# Reading substitutions in a minibinder for flavin reductase

The target is a flavin reductase from Oscillospiraceae.

Target sequence: MAFQEIDVTKLTQNPFQLIGRDWALVTAGTPEKYNTMTVSWGNMGVMWNKNIVTAFIRPQRYTHEFLETGEFFTLSFYGEEMRKVLALCGKVSGRDVDKIAETGLNPVVNGEHIYFEQAKLVFFCKKIYRDHIRPEGFLADYIADSYPEKDYHDIYMGEILKAYIQE

Starting binder sequence: MKLDNKDILEVKIRQGEDGDSFHIVIYYEKDGEEKVLNLNARYSDGDLDITFDAQDYAALDLDEEELYELAKEVIEEYLEEEQ

Predicted structure:
Amino acid sequence: MAFQEIDVTKLTQNPFQLIGRDWALVTAGTPEKYNTMTVSWGNMGVMWNKNIVTAFIRPQRYTHEFLETGEFFTLSFYGEEMRKVLALCGKVSGRDVDKIAETGLNPVVNGEHIYFEQAKLVFFCKKIYRDHIRPEGFLADYIADSYPEKDYHDIYMGEILKAYIQE
Amino acid sequence: MKLDNKDILEVKIRQGEDGDSFHIVIYYEKDGEEKVLNLNARYSDGDLDITFDAQDYAALDLDEEELYELAKEVIEEYLEEEQ
């Protein structure tokens, strides 16, 4: 199996399936020190005439620290065979557990980015904008149900610099 | 409600106007901390499909099968009480 670079404007995968159902790993930091975690929220689209992904991270997550200080991250997607790995990466903190050792994920360095060989689709991103969810913006009653502890997600928008896909 | 997990503090359920969609909020205690899980579900004719925030799932001590069964119990009990 080998990764091939793709033009993201020709992507055919359904983002609602990729993000909300298949989930993804967000991986941030440097080749020397990085962290990954599972996400099930996100966006894909166009803003500022750039192809963009958006990641949403609660402030207490370990990966938040890496996203706050780093310039680059990857967003990577997996087949069903990796579901238990994704569940573990969403359940435990990299502060407490070496997730790579516990899951058998095989890290690969590409410049300033880290991703894993097991991925089916990888976006290589540069963080170009950050903000946070503000409760003043809640226009539907159910949104507050996601924040009983008022731990509103931080927003990280990444310009997709390149993308890899494999079968 | 026949929930067997004593760590659950409260369950809220909201049925959508279409009748088949549900939003379930589960408050539970783990390691002395209160946690929340939001579930979105579609339930029709005994078929259940759920989605949930993977970050919220991180704090839950259930596997996905257990979560499916919990959501099914919550929805079915809610529907029975509506009768």

Every structure and binding outcome here comes from computation, and none has been measured.

## E34Q and F52L

In the starting binder, our first parent sequence, E34 on strand 3 lies near the similarly charged target E149, and F52 on strand 4 rests against target W23. Do E34Q and F52L make the binder stick better?

No, predicted binding gets worse, and the mutant has no reliable modelled position on the target. Leucine may cover the tryptophan less well than an aromatic ring does, but the pair's effects cannot be separated.

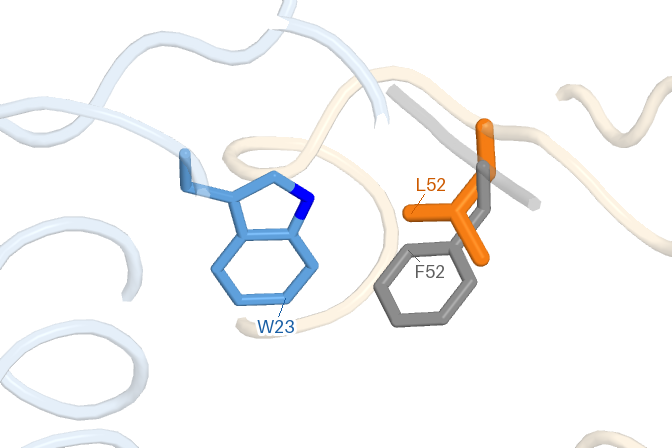
Binder F52L beside target W23, with the old side chain in gray, the new one in orange and the target in blue. Each close-up shows one of several predicted models, with close polar atoms joined by dashes; the text counts only contacts that most of the models share.

## H23N and D53Y

Binder H23, on strand 2, leans on target Y142. The binder's loop residue D53 hydrogen-bonds to target S40, touches W41 and forms a salt bridge with R58. Is binding gained or reduced with H23N and D53Y?

It is sharply reduced in the prediction, with no trustworthy bound arrangement. Tyrosine removes a charge and may crowd a polar site, while asparagine offers target Y142 no ring. Either could be responsible.

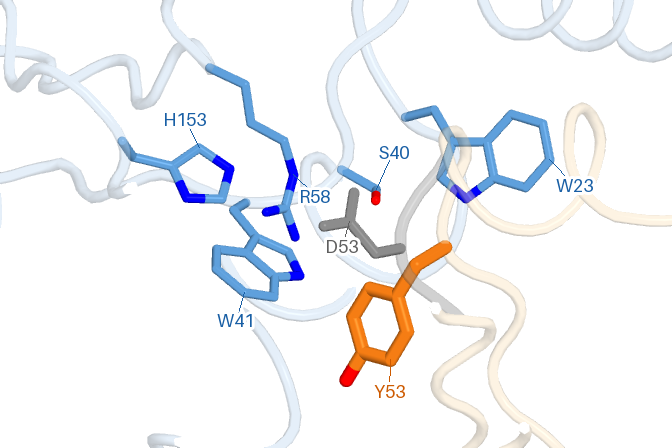
Binder D53Y among target W23, S40, W41, R58 and H153.

## E64P

On the binder's second helix, E64 forms a salt bridge with target R83. Does E64P help or hurt?

It hurts predicted binding and leaves the binder's placement uncertain. Losing the charge pair is a plausible cause, and proline, which lacks a backbone amide hydrogen, may also disturb the helix.

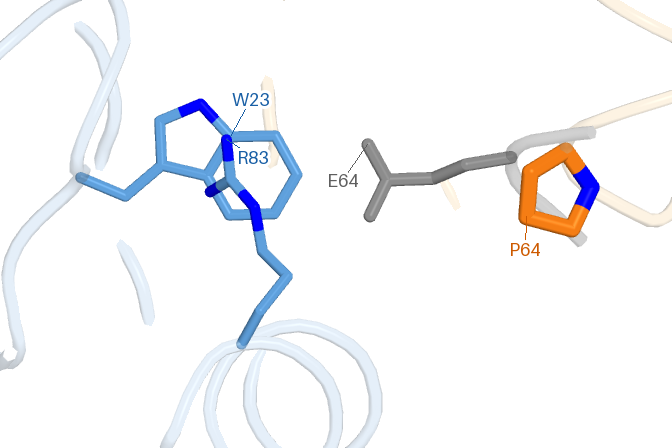
Binder E64P with target W23 and R83.

## F52L, D53E and A58V

Binder F52 touches target W23, and its neighbor D53 meets target S40, W41 and R58. Binder A58, on helix 1, sits against target G90 and K91. Where does a mutant with F52L, D53E and A58V land relative to the parent sequence?

It is predicted to land below it, without a dependable model of the complex. Each substitution keeps the general chemistry but changes size, so a close fit may matter at one or more of these positions.

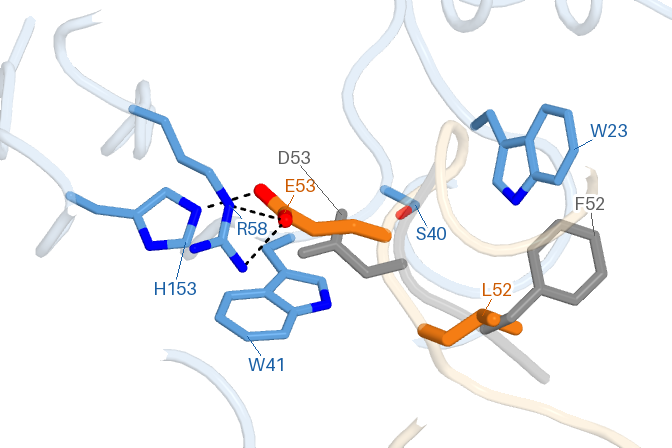
Binder D53E and F52L with target W23, S40, W41, R58 and H153.

## E64Q

Binder E64 still pairs with target R83, and E64Q swaps its acid for an amide of similar size. How does this mutant fare?

It fares worse in the prediction, and where it would sit is unclear. Glutamine suits a helix, so the lost charge is the simplest explanation covering both this result and E64P.

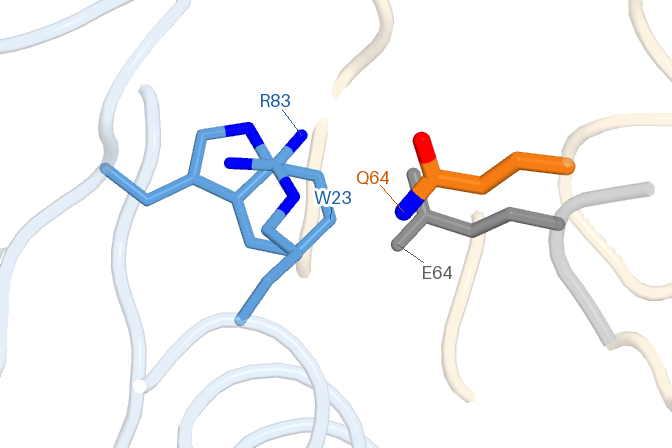
Binder E64Q with target W23 and R83.

## R14K, N38L and E64P

Binder R14, on strand 1, lies against target Y142 and pairs with D145. Binder N38, on strand 3, hydrogen-bonds to that aspartate's backbone, while binder E64 pairs with target R83. Do R14K, N38L and E64P make the association less stable?

No, computed stability is about the same, and the parent sequence stays. The lysine keeps the arginine's partners and adds a hydrogen bond to the backbone of target D141, while the leucine meets target S146 and P148. The proline has no lasting contact. Elsewhere, binder D53 and Y57 gain contacts as those to target K91 disappear. The gains may offset the cost that E64P carries alone.

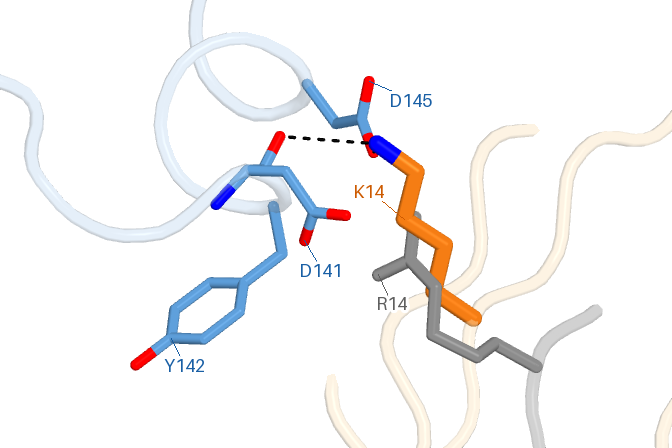
Binder R14K with target D141, Y142 and D145.

## R14T

R14T shortens and neutralizes the binder side chain that reaches target Y142 and D145. Does it make the binder stick better?

No, predicted binding stays roughly where it was, so the parent sequence keeps its arginine. Threonine makes no persistent contact with the target, which suggests that the arginine's salt bridge and packing bring little net benefit.

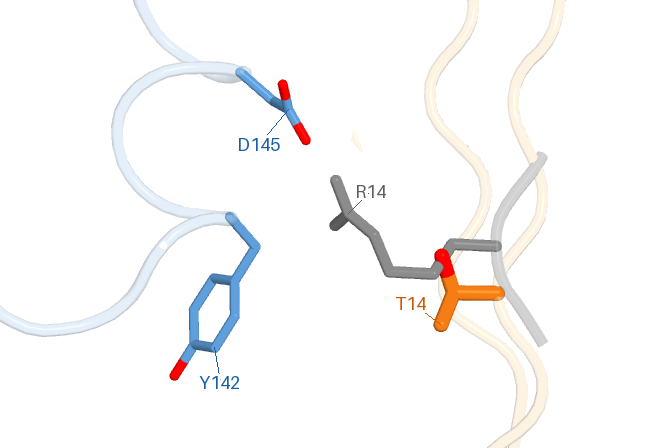
Binder R14T with target Y142 and D145.

## E34K

Binder E34 sits near another acid, target E149. Is binding gained or reduced when E34K reverses its charge?

It is gained, according to the prediction, and this mutant becomes the parent sequence. The lysine lies against target P148, and binder Y57 now touches target W23. No salt bridge to target E149 appears, so relief of repulsion and added packing are the likelier reasons. E34Q also removed the acid, but F52L may have masked any benefit.

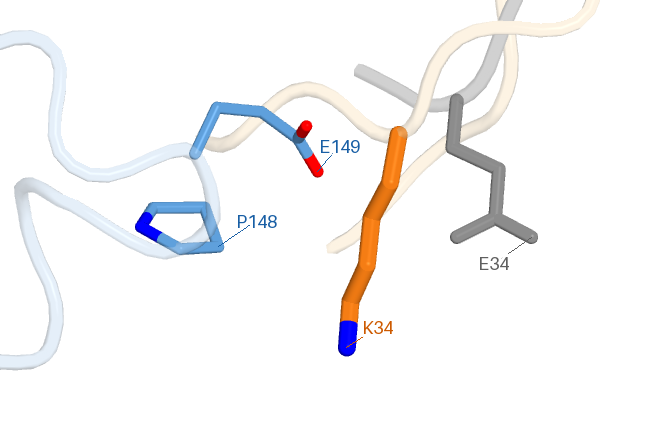
Binder E34K with target P148 and E149.

## Q55E and A59D

On the binder's first helix, Q55 touches target M37 and hydrogen-bonds to the backbone of target F56, while binder A59 has no regular partner. Do Q55E and A59D help or hurt?

They help predicted binding, and both are carried forward. The binder shifts, and its E55 forms salt bridges with target R58 and R61 and a hydrogen bond to H153. Binder D56 gives up its own bridge to target R58. An acid beside these arginines is an appealing explanation, since binder D59 has no consistent contact, but neither substitution is tested alone.

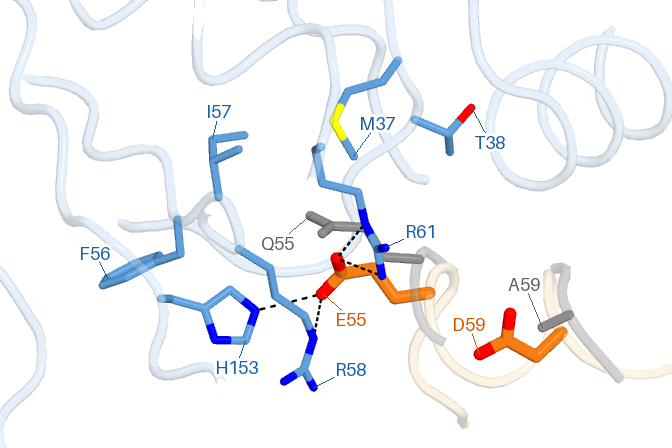
Binder Q55E and A59D with target residues including M37, F56, R58, R61 and H153.

## Y27N and D56A

Binder Y27, on strand 2, hydrogen-bonds to target D145 and rests on P148. Binder D56, on helix 1, now lacks a stable partner. Where does a mutant with Y27N and D56A land?

Its predicted binding falls below that of the parent sequence. Neither new side chain holds a target contact, and the binder shifts, bringing its K34 to target E149 and its I50 backbone to target R21. Losing the tyrosine is the more likely cause, since asparagine has neither its reach nor a ring to lay against proline, though D56A may contribute.

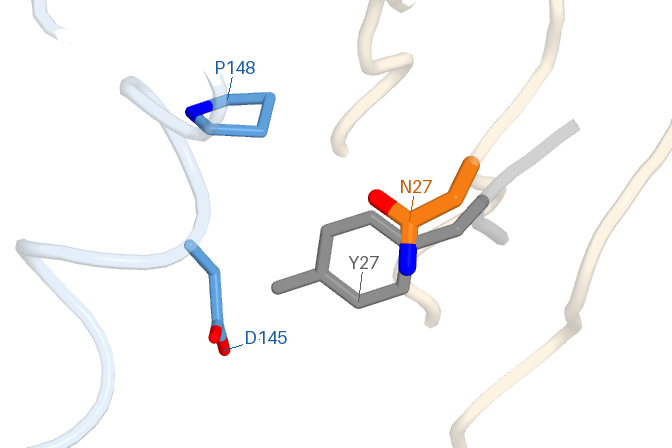
Binder Y27N with target D145 and P148.

## D56Q

D56Q replaces that unpartnered binder aspartate with a longer, neutral side chain. How does this mutant fare against the target?

It is predicted to fare better and becomes the parent sequence. The glutamine only grazes target R58 and S146, but the binder resettles, with its N38 hydrogen-bonding to the backbone of target D145 and its E55 touching target M37. The benefit may be indirect, perhaps from thinning a crowded cluster of acids on the binder.

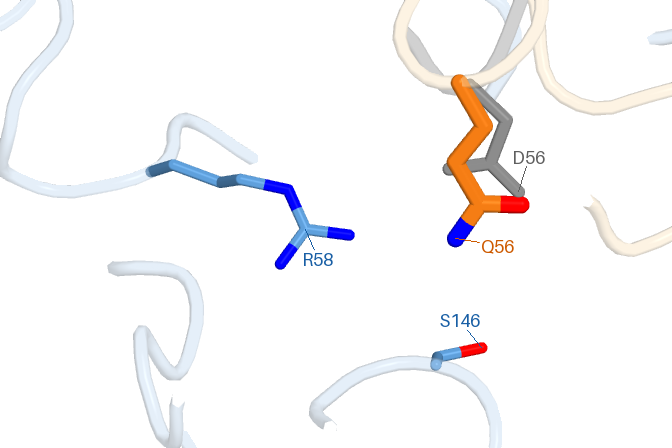
Binder D56Q with target R58 and S146.

## E33R and N38V

On the binder's third strand, E33 has no sustained target contact, while N38 hydrogen-bonds to the backbone of target D145. Do E33R and N38V make the association less stable?

Yes, the modelled association weakens. The arginine pairs with target E149, but valine can only rest against target D145. That aspartate also loses its bonds to binder K12 and Y27, while gaining one to binder H23. Binder D53 trades a hydrogen bond to target W41 for a salt bridge with R58. Disruption around target D145 may outweigh the gains, although the earlier mutant containing N38L shows that asparagine is not always required.

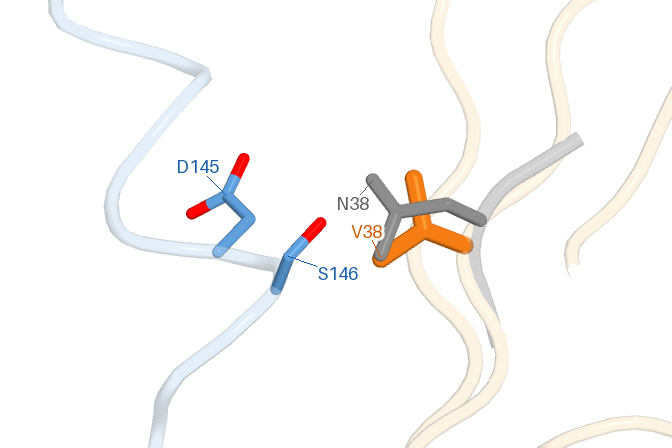
Binder N38V with target D145 and S146.

## A58G

Binder A58 nestles against target G90 and K91, and A58G removes its methyl group. Does the binder stick better?

No, predicted binding gets worse. Glycine just brushes target K91, and added contacts from binder E55 to target R58 and R61 do not make up the difference. The methyl probably fills a small space, and glycine may also loosen the helix.

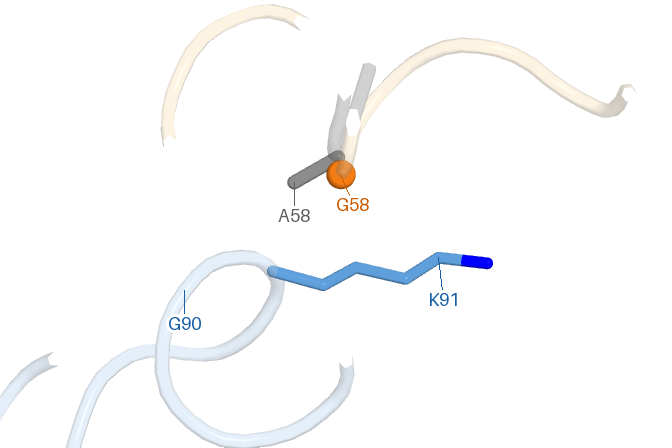
Binder A58G with target G90 and K91.

## T51V

Binder T51, on strand 4, lies against target R21. Is binding gained or reduced when T51V exchanges its hydroxyl for a methyl?

Predicted binding is greatly reduced. The binder adopts a different placement, with the valine against target W23. A polar group may suit the arginine's surroundings better, but the threonine shows no hydrogen bond to the target, and the contacts do not explain so large a loss.

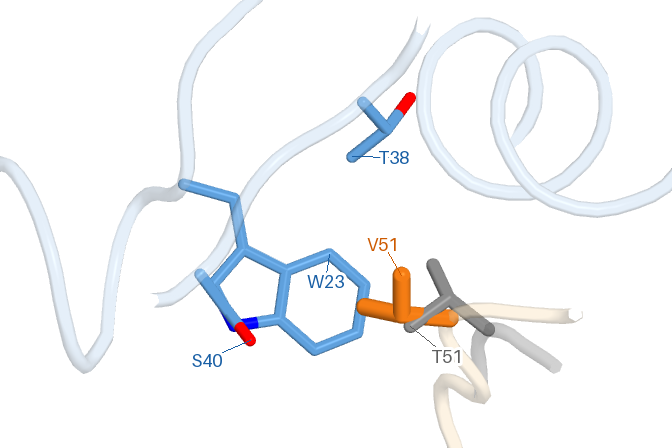
Binder T51V with target W23, T38 and S40, the old binder overlaid on the new placement.

## E33R, V36S and Y68K

Binder V36, on strand 3, touches target P148. Neither binder E33 on the same strand nor Y68 on helix 2 keeps a target contact. Do E33R, V36S and Y68K help or hurt?

Together they help predicted binding, and all are kept. The serine stays against target P148 and adds a hydrogen bond to the backbone of D145. Binder R33 and K35 pair with target E149, binder E55 regains its bridge to target R58, and binder K68 remains unpartnered. Better polar complementarity along strand 3 is a reasonable inference, but no single substitution can take the credit.

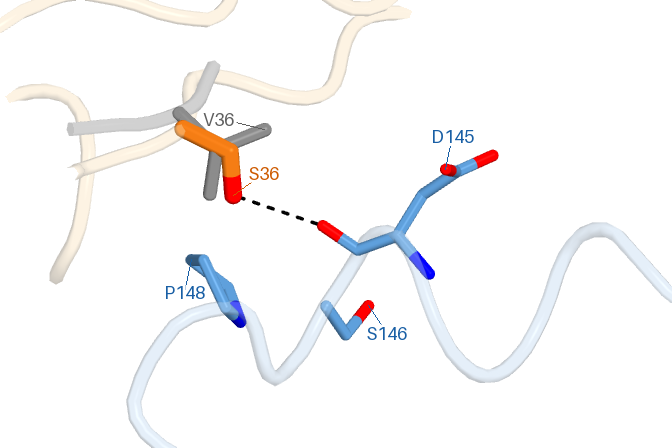
Binder V36S with target D145, S146 and P148.

## What this target wants from a binder

That last mutant is the best design overall, with predicted binding far better than the start's and a confidently modelled interface. It carries E33R, E34K, V36S, Q55E, D56Q, A59D and Y68K.

Final binder sequence: MKLDNKDILEVKIRQGEDGDSFHIVIYYEKDGRKKSLNLNARYSDGDLDITFDAEQYADLDLDEEELKELAKEVIEEYLEEEQ

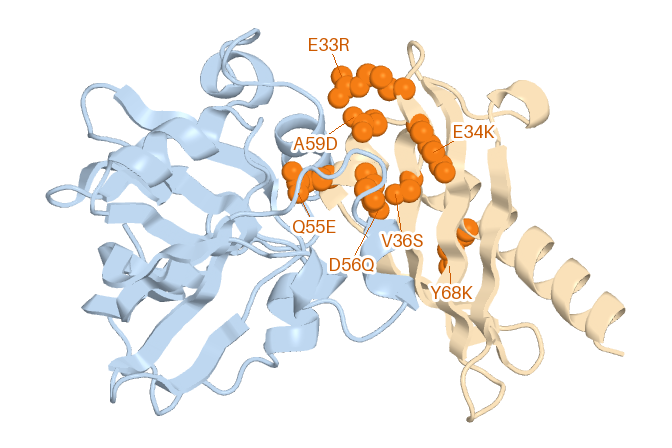
The whole final complex, with the target in pale blue, the binder in pale orange and side chains that differ from the start as orange spheres.

Facing the target's acidic stretch from D141 to E149, the predictions favor a binder sheet with positive charges and hydrogen-bond donors. That means basic residues at binder positions 33 to 35, tyrosine at 27, and small polar side chains at 36 and 38 to meet the backbone of target D145. Binder position 14 appears tolerant.

Facing the target's arginines, they favor acids at binder position 55, for R58 and R61, and at 64, for R83. Placement matters, since neutral glutamine is preferred to aspartate at binder position 56.

The predictions also favor keeping binder T51 against target R21 and binder A58 against target G90 and K91. Binder F52 on target W23 and binder D53 beside target W41 look worth preserving too, although, as with several sheet positions, the evidence comes from combined substitutions. They argue against acids near target E149, uncompensated loss of the binder's charge at 64, glycine at 58 and especially valine at 51.